# Shaping an antibody interface against a YdhG-like domain

The target is a YdhG-like domain-containing protein: MSKREVDSYIANQSEPNKSNLKLMRQLILEIEPTLKQGIAYGIPAFKLDKDVVCGIAARKNGCSFYPFSGSVLAALRTDLVKYKQTKSALHFQTPLPKTLVRKLMTQRMVQIMVKKKRK

The starting antibody Fv, with heavy and light chains each numbered sequentially: VH: QVQLVQSGAEVKKPGASVKVSCKASGYTFTELFINWMRQAPGQGLEWMGWIYPLYGDTKYADKFQGRVTFTLDTSISTAYMELSRLRSDDTAVYYCARFNHYENIFDYWGQGTLVTVSS VL: DVVMTQSPLSLPVTLGQPASISCRSSQSIVPKSPLTSLHWYLQKPGQSPQLLIYKISNRASGVPDRFSGSGSGTDFTLKISRVEAEDVGVYYCMQQTLITATFGQGTKLEIK

Folding the sequences together gives this model.
Amino acid sequence: MSKREVDSYIANQSEPNKSNLKLMRQLILEIEPTLKQGIAYGIPAFKLDKDVVCGIAARKNGCSFYPFSGSVLAALRTDLVKYKQTKSALHFQTPLPKTLVRKLMTQRMVQIMVKKKRK
Amino acid sequence: QVQLVQSGAEVKKPGASVKVSCKASGYTFTELFINWMRQAPGQGLEWMGWIYPLYGDTKYADKFQGRVTFTLDTSISTAYMELSRLRSDDTAVYYCARFNHYENIFDYWGQGTLVTVSS
Amino acid sequence: DVVMTQSPLSLPVTLGQPASISCRSSQSIVPKSPLTSLHWYLQKPGQSPQLLIYKISNRASGVPDRFSGSGSGTDFTLKISRVEAEDVGVYYCMQQTLITATFGQGTKLEIK
């Protein structure tokens, strides 16, 4: 997993996706600087140790944010009412607000830490 | 606006169990964690663990594992802490507190419930 | 397991004078990471604990600016620039992860 692979992925995107993904990467690492970045499942992903916290991707029309958990999306349903989503992704045309990304990432990191303590 | 109201004081004999309630109001009960702390007379605060109402997950501090159980009644926005096999050194004020994991703080505390364990 | 050690445990202070409370964590606090945080709580006589300082140096709502927090790594300090009578109580440092909390022993502040 490396920054160079993420750089390459983003560099190959067309605007405005390229710029939006650059801003989203910056935002994610601002929220949790200790995350390791790289390519997972074919997209830029950000890991806490071995566990994927989130990912971002370009789509034909816009970008997607992946919390890697449907239950994270469900937990924040009220915060997400104005955003298009699938079971696994949140779609965006402009960078997501910092407060929303922090909530998504925090909920996922709690989930990761709770699961580790169970075992 | 946000309030946590606990049940009244209790007197118990060694070997009994106690169940303390914590009724939450002023927010969506399932969104945030409820933590339990206790404070023996003249002593410091001691963290006992938490319950996450959204999923029903629990974590117990090692000292209390096997003696404490956290439960919920979401229909009345109430959390419960049950401590079994009581000993005289379980005499303490027991607090519930709301943990906002998105801000990483305990922002509201119950008024405390005195549990006295005496023969 | 995290251990939080406060010093002093008893702090008599002359009204109007400064006060300082130290807190040491057995585990380092990572700067700017939400995975671990260091907070200060005040428990006034007969009351529930209340948040005083969060994330090392941020004052909670309604907390006077005579309170300040500082520190990094494993060593943290709460300072009161001028102690007032309403500041009496027990001060706790606390290390908070997303899923665990550990309190220090408490520092009882009282007016001489």
């Amino acid at each position: 997993m490396s920054k160079r692979e993420v750089d390459s992925y983003i560099a190959n995107q067309s605007e405005p996706n390229k710029s939006n993904l650059k801003l989203m990467r910056q935002l994610i690492l601002e929220i949790e600087p200790t995350l390791k970045q790289g390519i997972a499942y074919g997209i830029p992903a950000f890991k806490l140790d071995k566990d994927v916290v989130c990912g971002i991707a370009a789509r034909k029309n816009g970008c997607s944010f992946y919390p890697f958990s449907g239950s994270v999306l469900a937990a924040l349903r009220t915060d997400l009412v104005k955003y298009k989503q699938t079971k696994s992704a949140l779609h965006f045309q402009t960078p997501l607000p910092k407060t929303l990304v922090r909530k998504l990432m925090t909920q996922r990191m709690v989930q990761i830490m709770v699961k580790k303590k169970r075992k | 606006q946000v309030q946590l109201v606990q049940s009244g004081a209790e007197v118990k004999k060694p070997g009994a169990s106690v169940k303390v309630s914590c009724k939450a109001s002023g927010y969506t009960f399932t969104e945030l964690f409820i933590n339990w702390m206790r404070q023996a007379p003249g002593q410091g605060l001691e963290w006992m663990g938490w319950i996450y109402p959204l999923y029903g997950d629990t974590k117990y501090a090692d000292k209390f594992q096997g003696r404490v159980t956290f439960t919920l009644d979401t229909s009345i926005s109430t959390a419960y802490m049950e401590l079994s096999r009581l000993r005289s050194d379980d005499t303490a004020v027991y607090y519930c507190a709301r943990f906002n994991h998105y801000e990483n703080i305990f922002d509201y505390w119950g008024q405390g419930t005195l549990v006295t364990v005496s023969s | 397991d995290v251990v939080m050690t406060q010093s002093p445990l008893s702090l008599p202070v002359t009204l109007g004078q400064p006060a300082s409370i130290s807190c040491r964590s057995s585990q380092s606090i990572v700067p700017k990471s939400p995975l671990t945080s260091l907070h200060w709580y005040l428990q006034k006589p007969g009351q529930s604990p209340q948040l005083l300082i969060y994330k090392i140096s941020n004052r909670a709502s309604g907390v006077p600016d005579r309170f300040s927090g500082s520190g990094s790594g494993t060593d943290f300090t709460l300072k009161i620039s001028r102690v007032e009578a309403e500041d009496v109580g027990v001060y706790y440092c606390m290390q908070q992860t997303l899923i665990t909390a550990t309190f220090g022993q408490g520092t009882k502040l009282e007016i001489k």

All structures and binding effects here are computed predictions, so experiments might show something different.

## The heavy loops around target S71 and Q107

The first step, heavy Y55H, brings a large predicted loss in affinity. In CDR-H2, the tyrosine hydrogen-bonds to the backbone of target S71, whereas histidine only grazes that residue. The shorter ring probably cannot span the gap.

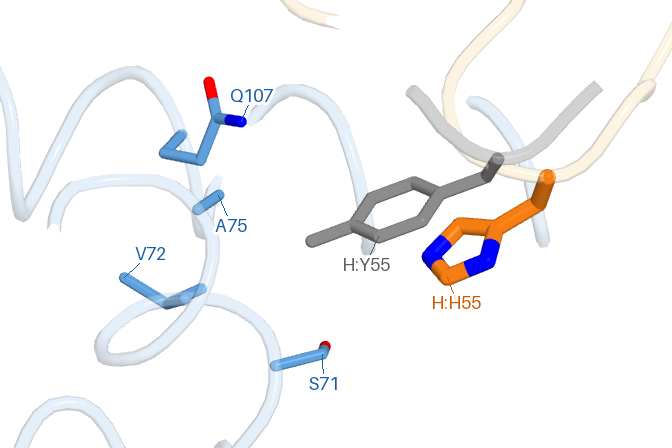
Heavy Y55H near target S71 and A75, with the old side chain gray, the new one orange and target residues blue. The close-ups each come from a single predicted structure, whose polar contacts are dashed; some don't hold up in repeat predictions, and the text doesn't count them.

Combining heavy Y55R with light S33P is expected to make the binder far inferior to the starting design. Arginine also loses the bond to target S71, while proline, in CDR-L1, gives up serine's hydrogen bond to target E32. Either replacement could be responsible.

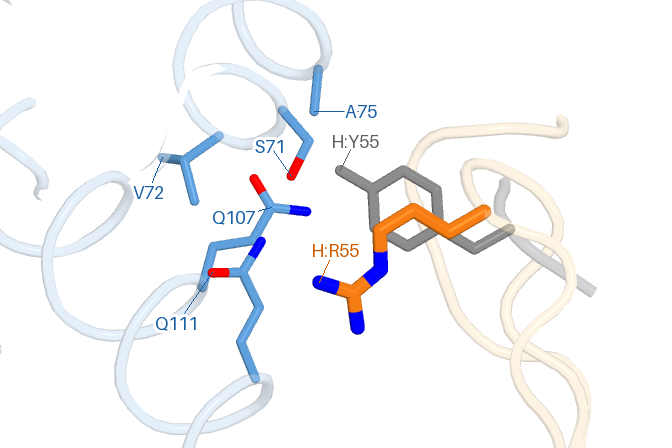
Heavy Y55R beside target S71 and Q111.

For heavy H101G, the modelled interface binds much worse. This CDR-H3 histidine hydrogen-bonds to target Q107 and rests against V110. Glycine offers neither contact and may also loosen the loop.

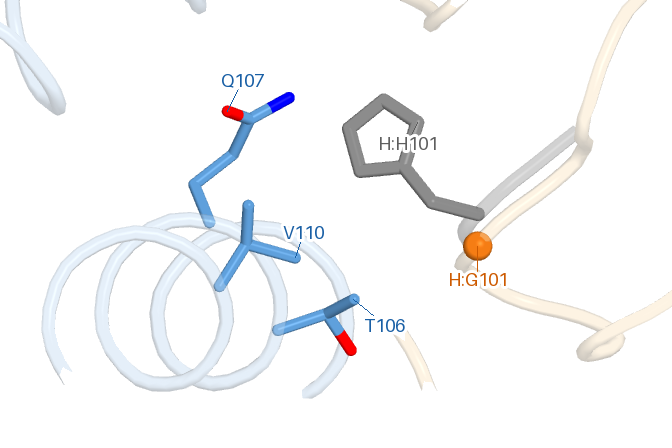
Heavy H101G with target T106, Q107 and V110.

## The patch around target M109 and V110, and its rim

Given light P34I, the binder is predicted to bind better, and this variant becomes the working design. Proline lies against target E32; isoleucine makes a backbone hydrogen bond to it and reaches target M109. The gain plausibly combines hydrophobic packing with a backbone NH, which proline lacks.

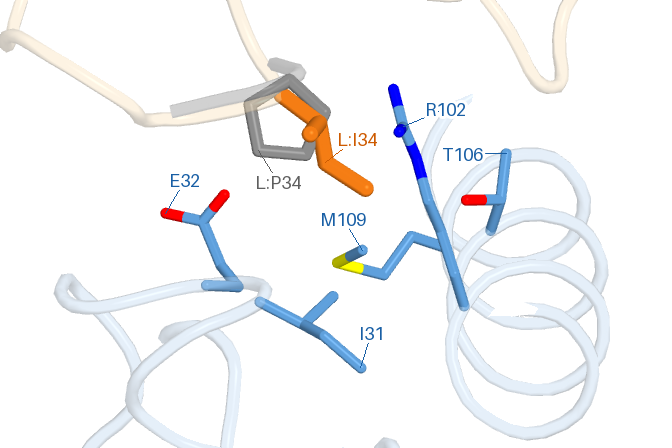
Light P34I among target I31, E32 and M109.

Heavy K59D gives essentially no change in predicted affinity and is not kept. Both side chains at this CDR-H2 position contact target K117, and aspartate adds a salt bridge. The cost of stripping water from the charges may cancel their attraction.

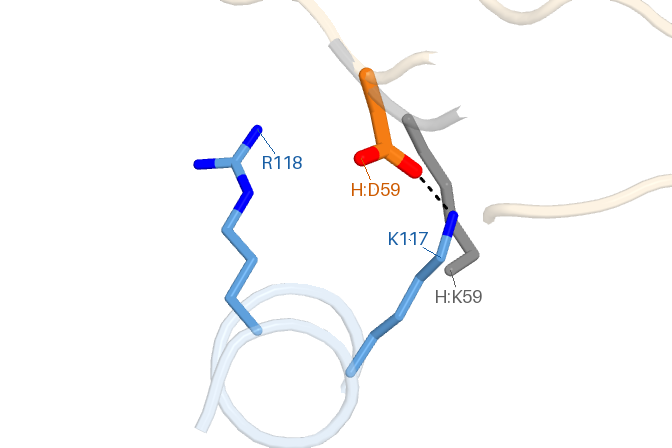
Heavy K59D near target K117 and R118.

Together, heavy E103D and light S33H make the binder inferior to the working design in computed binding. The shorter acid in CDR-H3 loses the salt bridge to target R102, and histidine loses serine's hydrogen bond to target E32. Both contacts may depend on exact reach, though their effects cannot be separated here.

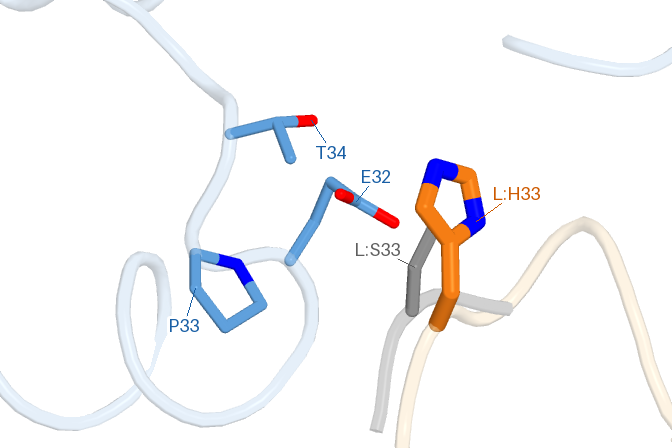
Light S33H beside target E32, P33 and T34.

With heavy F33L, the interface is predicted to bind far worse. The CDR-H1 phenylalanine presses against target V110, which leucine scarcely reaches, and the salt bridge from heavy E103 to target R102 also disappears. The ring may help seat the neighbouring loops.

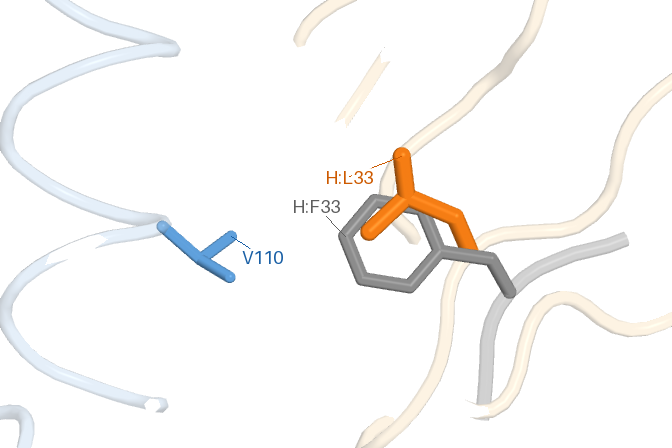
Heavy F33L with target V110.

If the binder receives heavy E31K, it is expected to bind better, so this replacement joins the working design. The CDR-H1 glutamate has no stable target contact, while lysine hydrogen-bonds to target T78. Reversing the charge may also help, since the glutamate comes close to target D79 in several earlier variants.

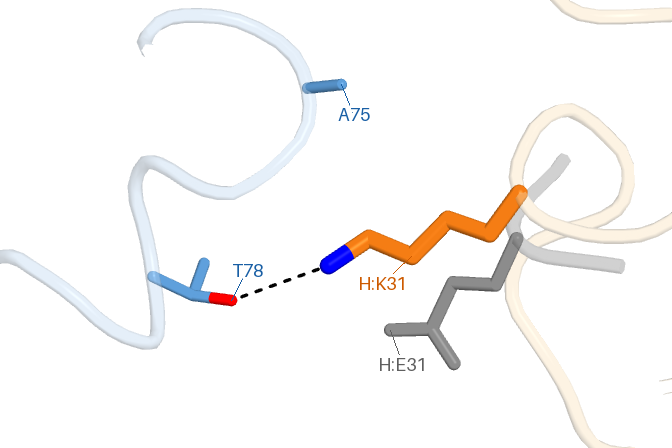
Heavy E31K near target A75 and T78.

Light I99A leaves computed affinity about level and is set aside. In CDR-L3, alanine still contacts target M113 as isoleucine does, suggesting that bulk matters little here.

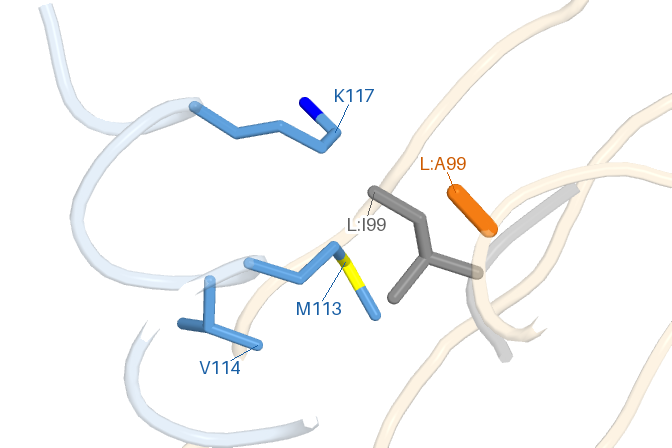
Light I99A with target M113, V114 and K117.

In predicted binding, light K32N is on par with the working design, which stays as it is. Lysine and asparagine both merely skim target I31 and P33, so this CDR-L1 side chain appears to contribute little.

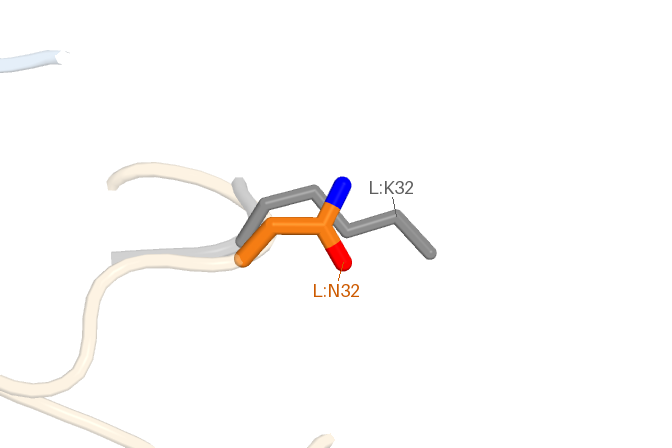
Light K32N, with no target residue close enough to be drawn.

## CDR-H3 and CDR-H2 along the target helix

For heavy H101V, the modelled interface binds worse. Valine settles against target T106 but lacks histidine's hydrogen bond to target Q107 and its contact with V110. Some packing may soften the loss seen with glycine, although the two are tested in different backgrounds.

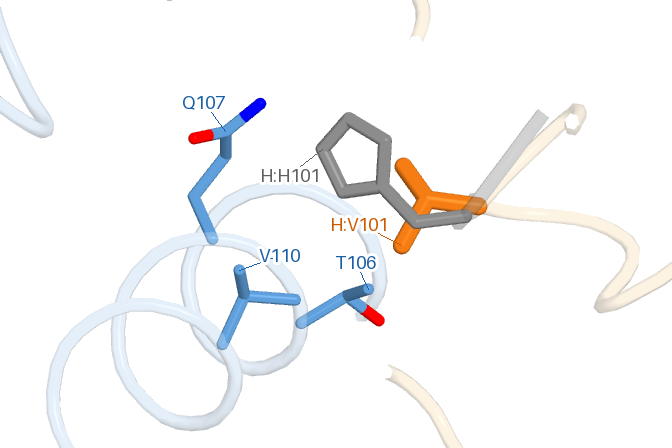
Heavy H101V beside target T106, Q107 and V110.

Given heavy D57S and heavy Y102K, the binder is expected to bind much more weakly. The tyrosine nestles among target L76, K103, T106 and Q107, hydrogen-bonding to Q107 and, through the backbone, to R102. Lysine keeps only a glancing contact with target R102, while serine loses aspartate's contact with target V114. The vacated tyrosine site is a plausible cause, but this step does not isolate it.

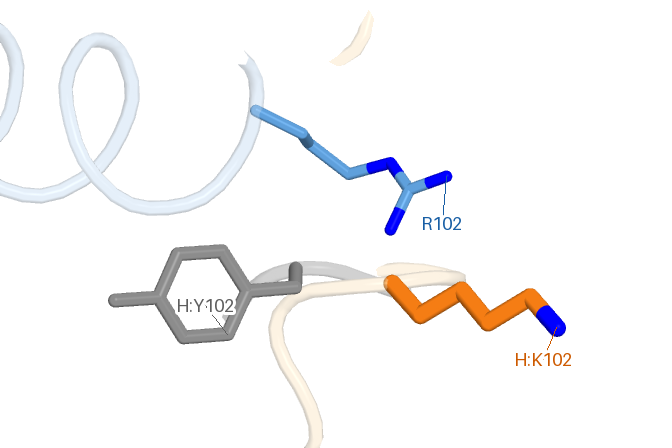
Heavy Y102K near target R102, with the old binder laid onto the new pose.

Heavy L54V with heavy Y102F yields a predicted loss in affinity. Phenylalanine preserves the ring's packing but neither hydrogen bond, and valine loses leucine's faint contacts with target A75 and Q107. The salt bridge from heavy E103 also goes. The missing hydroxyl may matter, as may the shorter side chain at heavy 54.

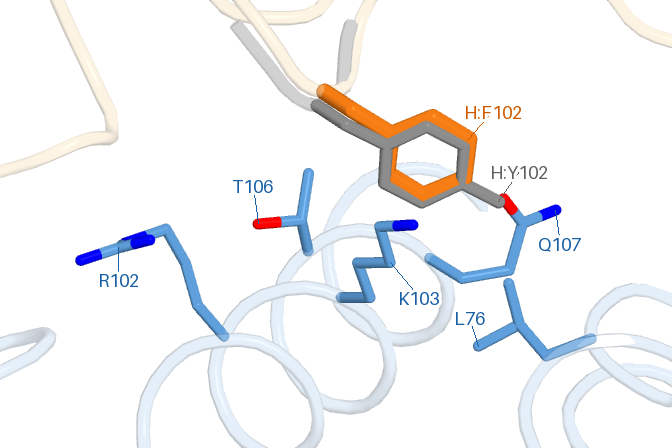
Heavy Y102F among target L76, K103, T106 and Q107.

Heavy D57Y plus light I99V leaves modelled binding comparable to the working design, and neither is kept. Tyrosine retains aspartate's contact with target V114 and adds R118, while valine still meets target M113. The extra contact brings no evident benefit.

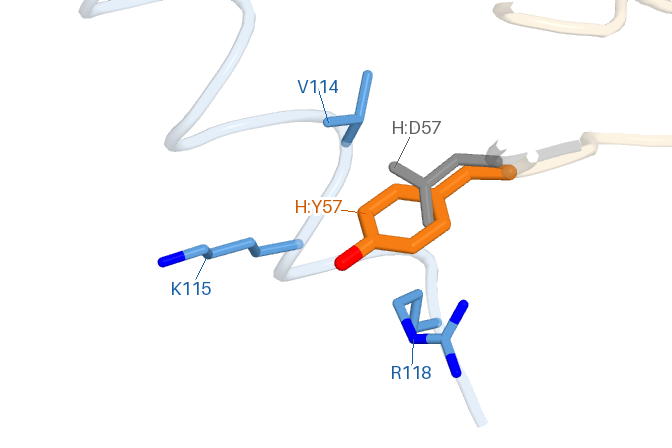
Heavy D57Y with target V114, K115 and R118.

With heavy Y102E alone, the interface is predicted to bind far worse. Glutamate only brushes target R102 and K103, giving up the tyrosine's packing and hydrogen bonds, and heavy H101 loses its hold on target Q107 and V110. Despite the positive charges nearby, this site apparently prefers an aromatic ring to an acid.

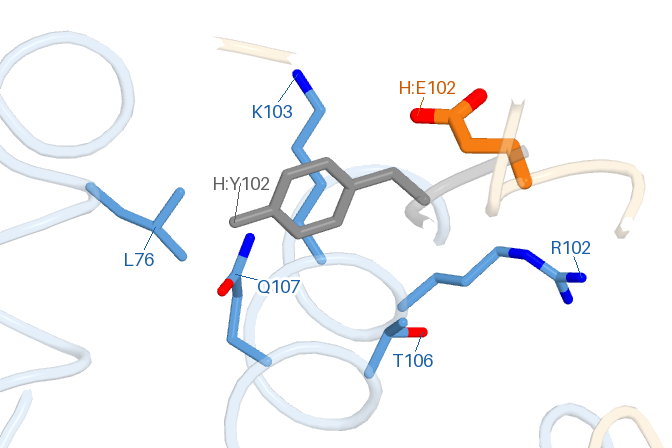
Heavy Y102E near target L76, R102, K103 and Q107.

## The flanks at target A75 and L48

If given heavy Y55Q and heavy T58Y, the binder is expected to bind worse. Glutamine grazes target S71, as tyrosine does in the working design, but no longer approaches Q107. Heavy 58 loses a faint contact with target K117. Such small changes do not readily explain the result.

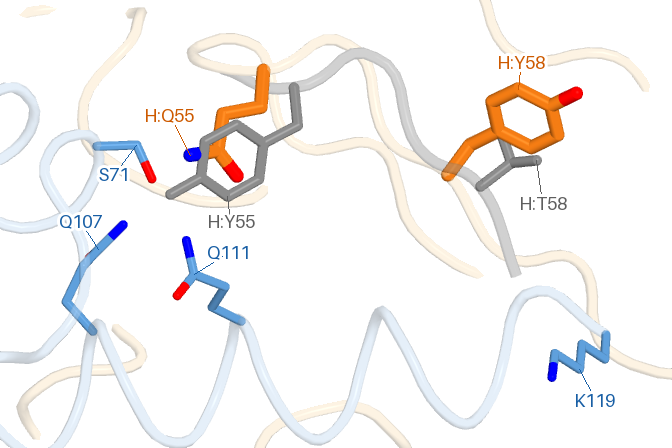
Heavy Y55Q and heavy T58Y with target S71, Q107, Q111 and K119.

Heavy L54Y with light L35F gives a predicted gain in affinity, and both are carried forward. Where leucine hardly meets the target, heavy Y54 lies against target S71 and A75 and hydrogen-bonds to their backbones. Light F35 retains contacts with target E32, L48 and M109 and adds M113. Elsewhere, heavy Y55 gains a hydrogen bond to target S71, while heavy K31 loses its bond to target T78. Larger rings seem to fill both flanks better, though neither can be credited alone.

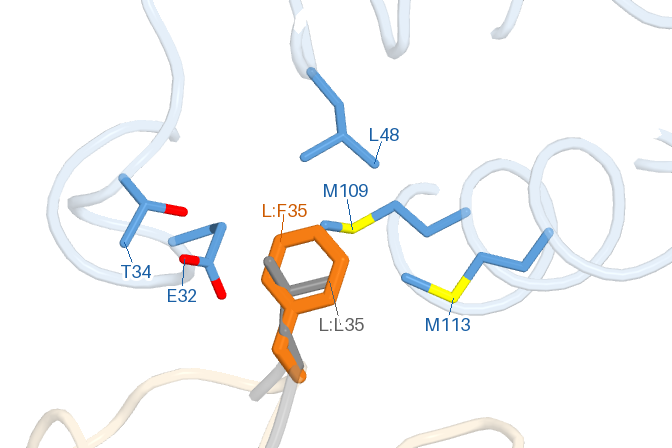
Light L35F among target E32, L48, M109 and M113.

## What the target surface favors

The best design overall carries heavy E31K and L54Y with light P34I and L35F, and is predicted to bind far better than the start, with a confidently modelled interface.

Its sequence: VH: QVQLVQSGAEVKKPGASVKVSCKASGYTFTKLFINWMRQAPGQGLEWMGWIYPYYGDTKYADKFQGRVTFTLDTSISTAYMELSRLRSDDTAVYYCARFNHYENIFDYWGQGTLVTVSS VL: DVVMTQSPLSLPVTLGQPASISCRSSQSIVPKSIFTSLHWYLQKPGQSPQLLIYKISNRASGVPDRFSGSGSGTDFTLKISRVEAEDVGVYYCMQQTLITATFGQGTKLEIK

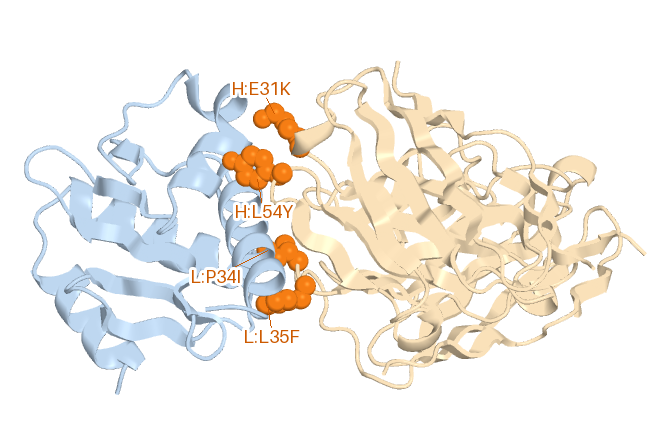
The whole final complex, with the target pale blue, the binder pale orange and side chains that differ from the start as orange spheres.

The predictions favor a core of rings along the target helix: heavy F33 against target V110, heavy H101 bonding to target Q107, and heavy Y102 combining broad packing with hydrogen bonds. Beside them, hydrophobic light I34 and F35 cover target M109, while tyrosines at heavy 54 and 55 reach target S71. Light S33 and heavy E103 supply polar links to target E32 and R102 that seem worth preserving, and lysine is preferred to glutamate at heavy 31.

The predictions argue against shrinking heavy F33 or H101, replacing heavy Y55, or putting a charge at heavy 102. Heavy 59, light 32 and light 99 tolerate the replacements tried, but an added contact at the rim, even a salt bridge, need not improve predicted binding.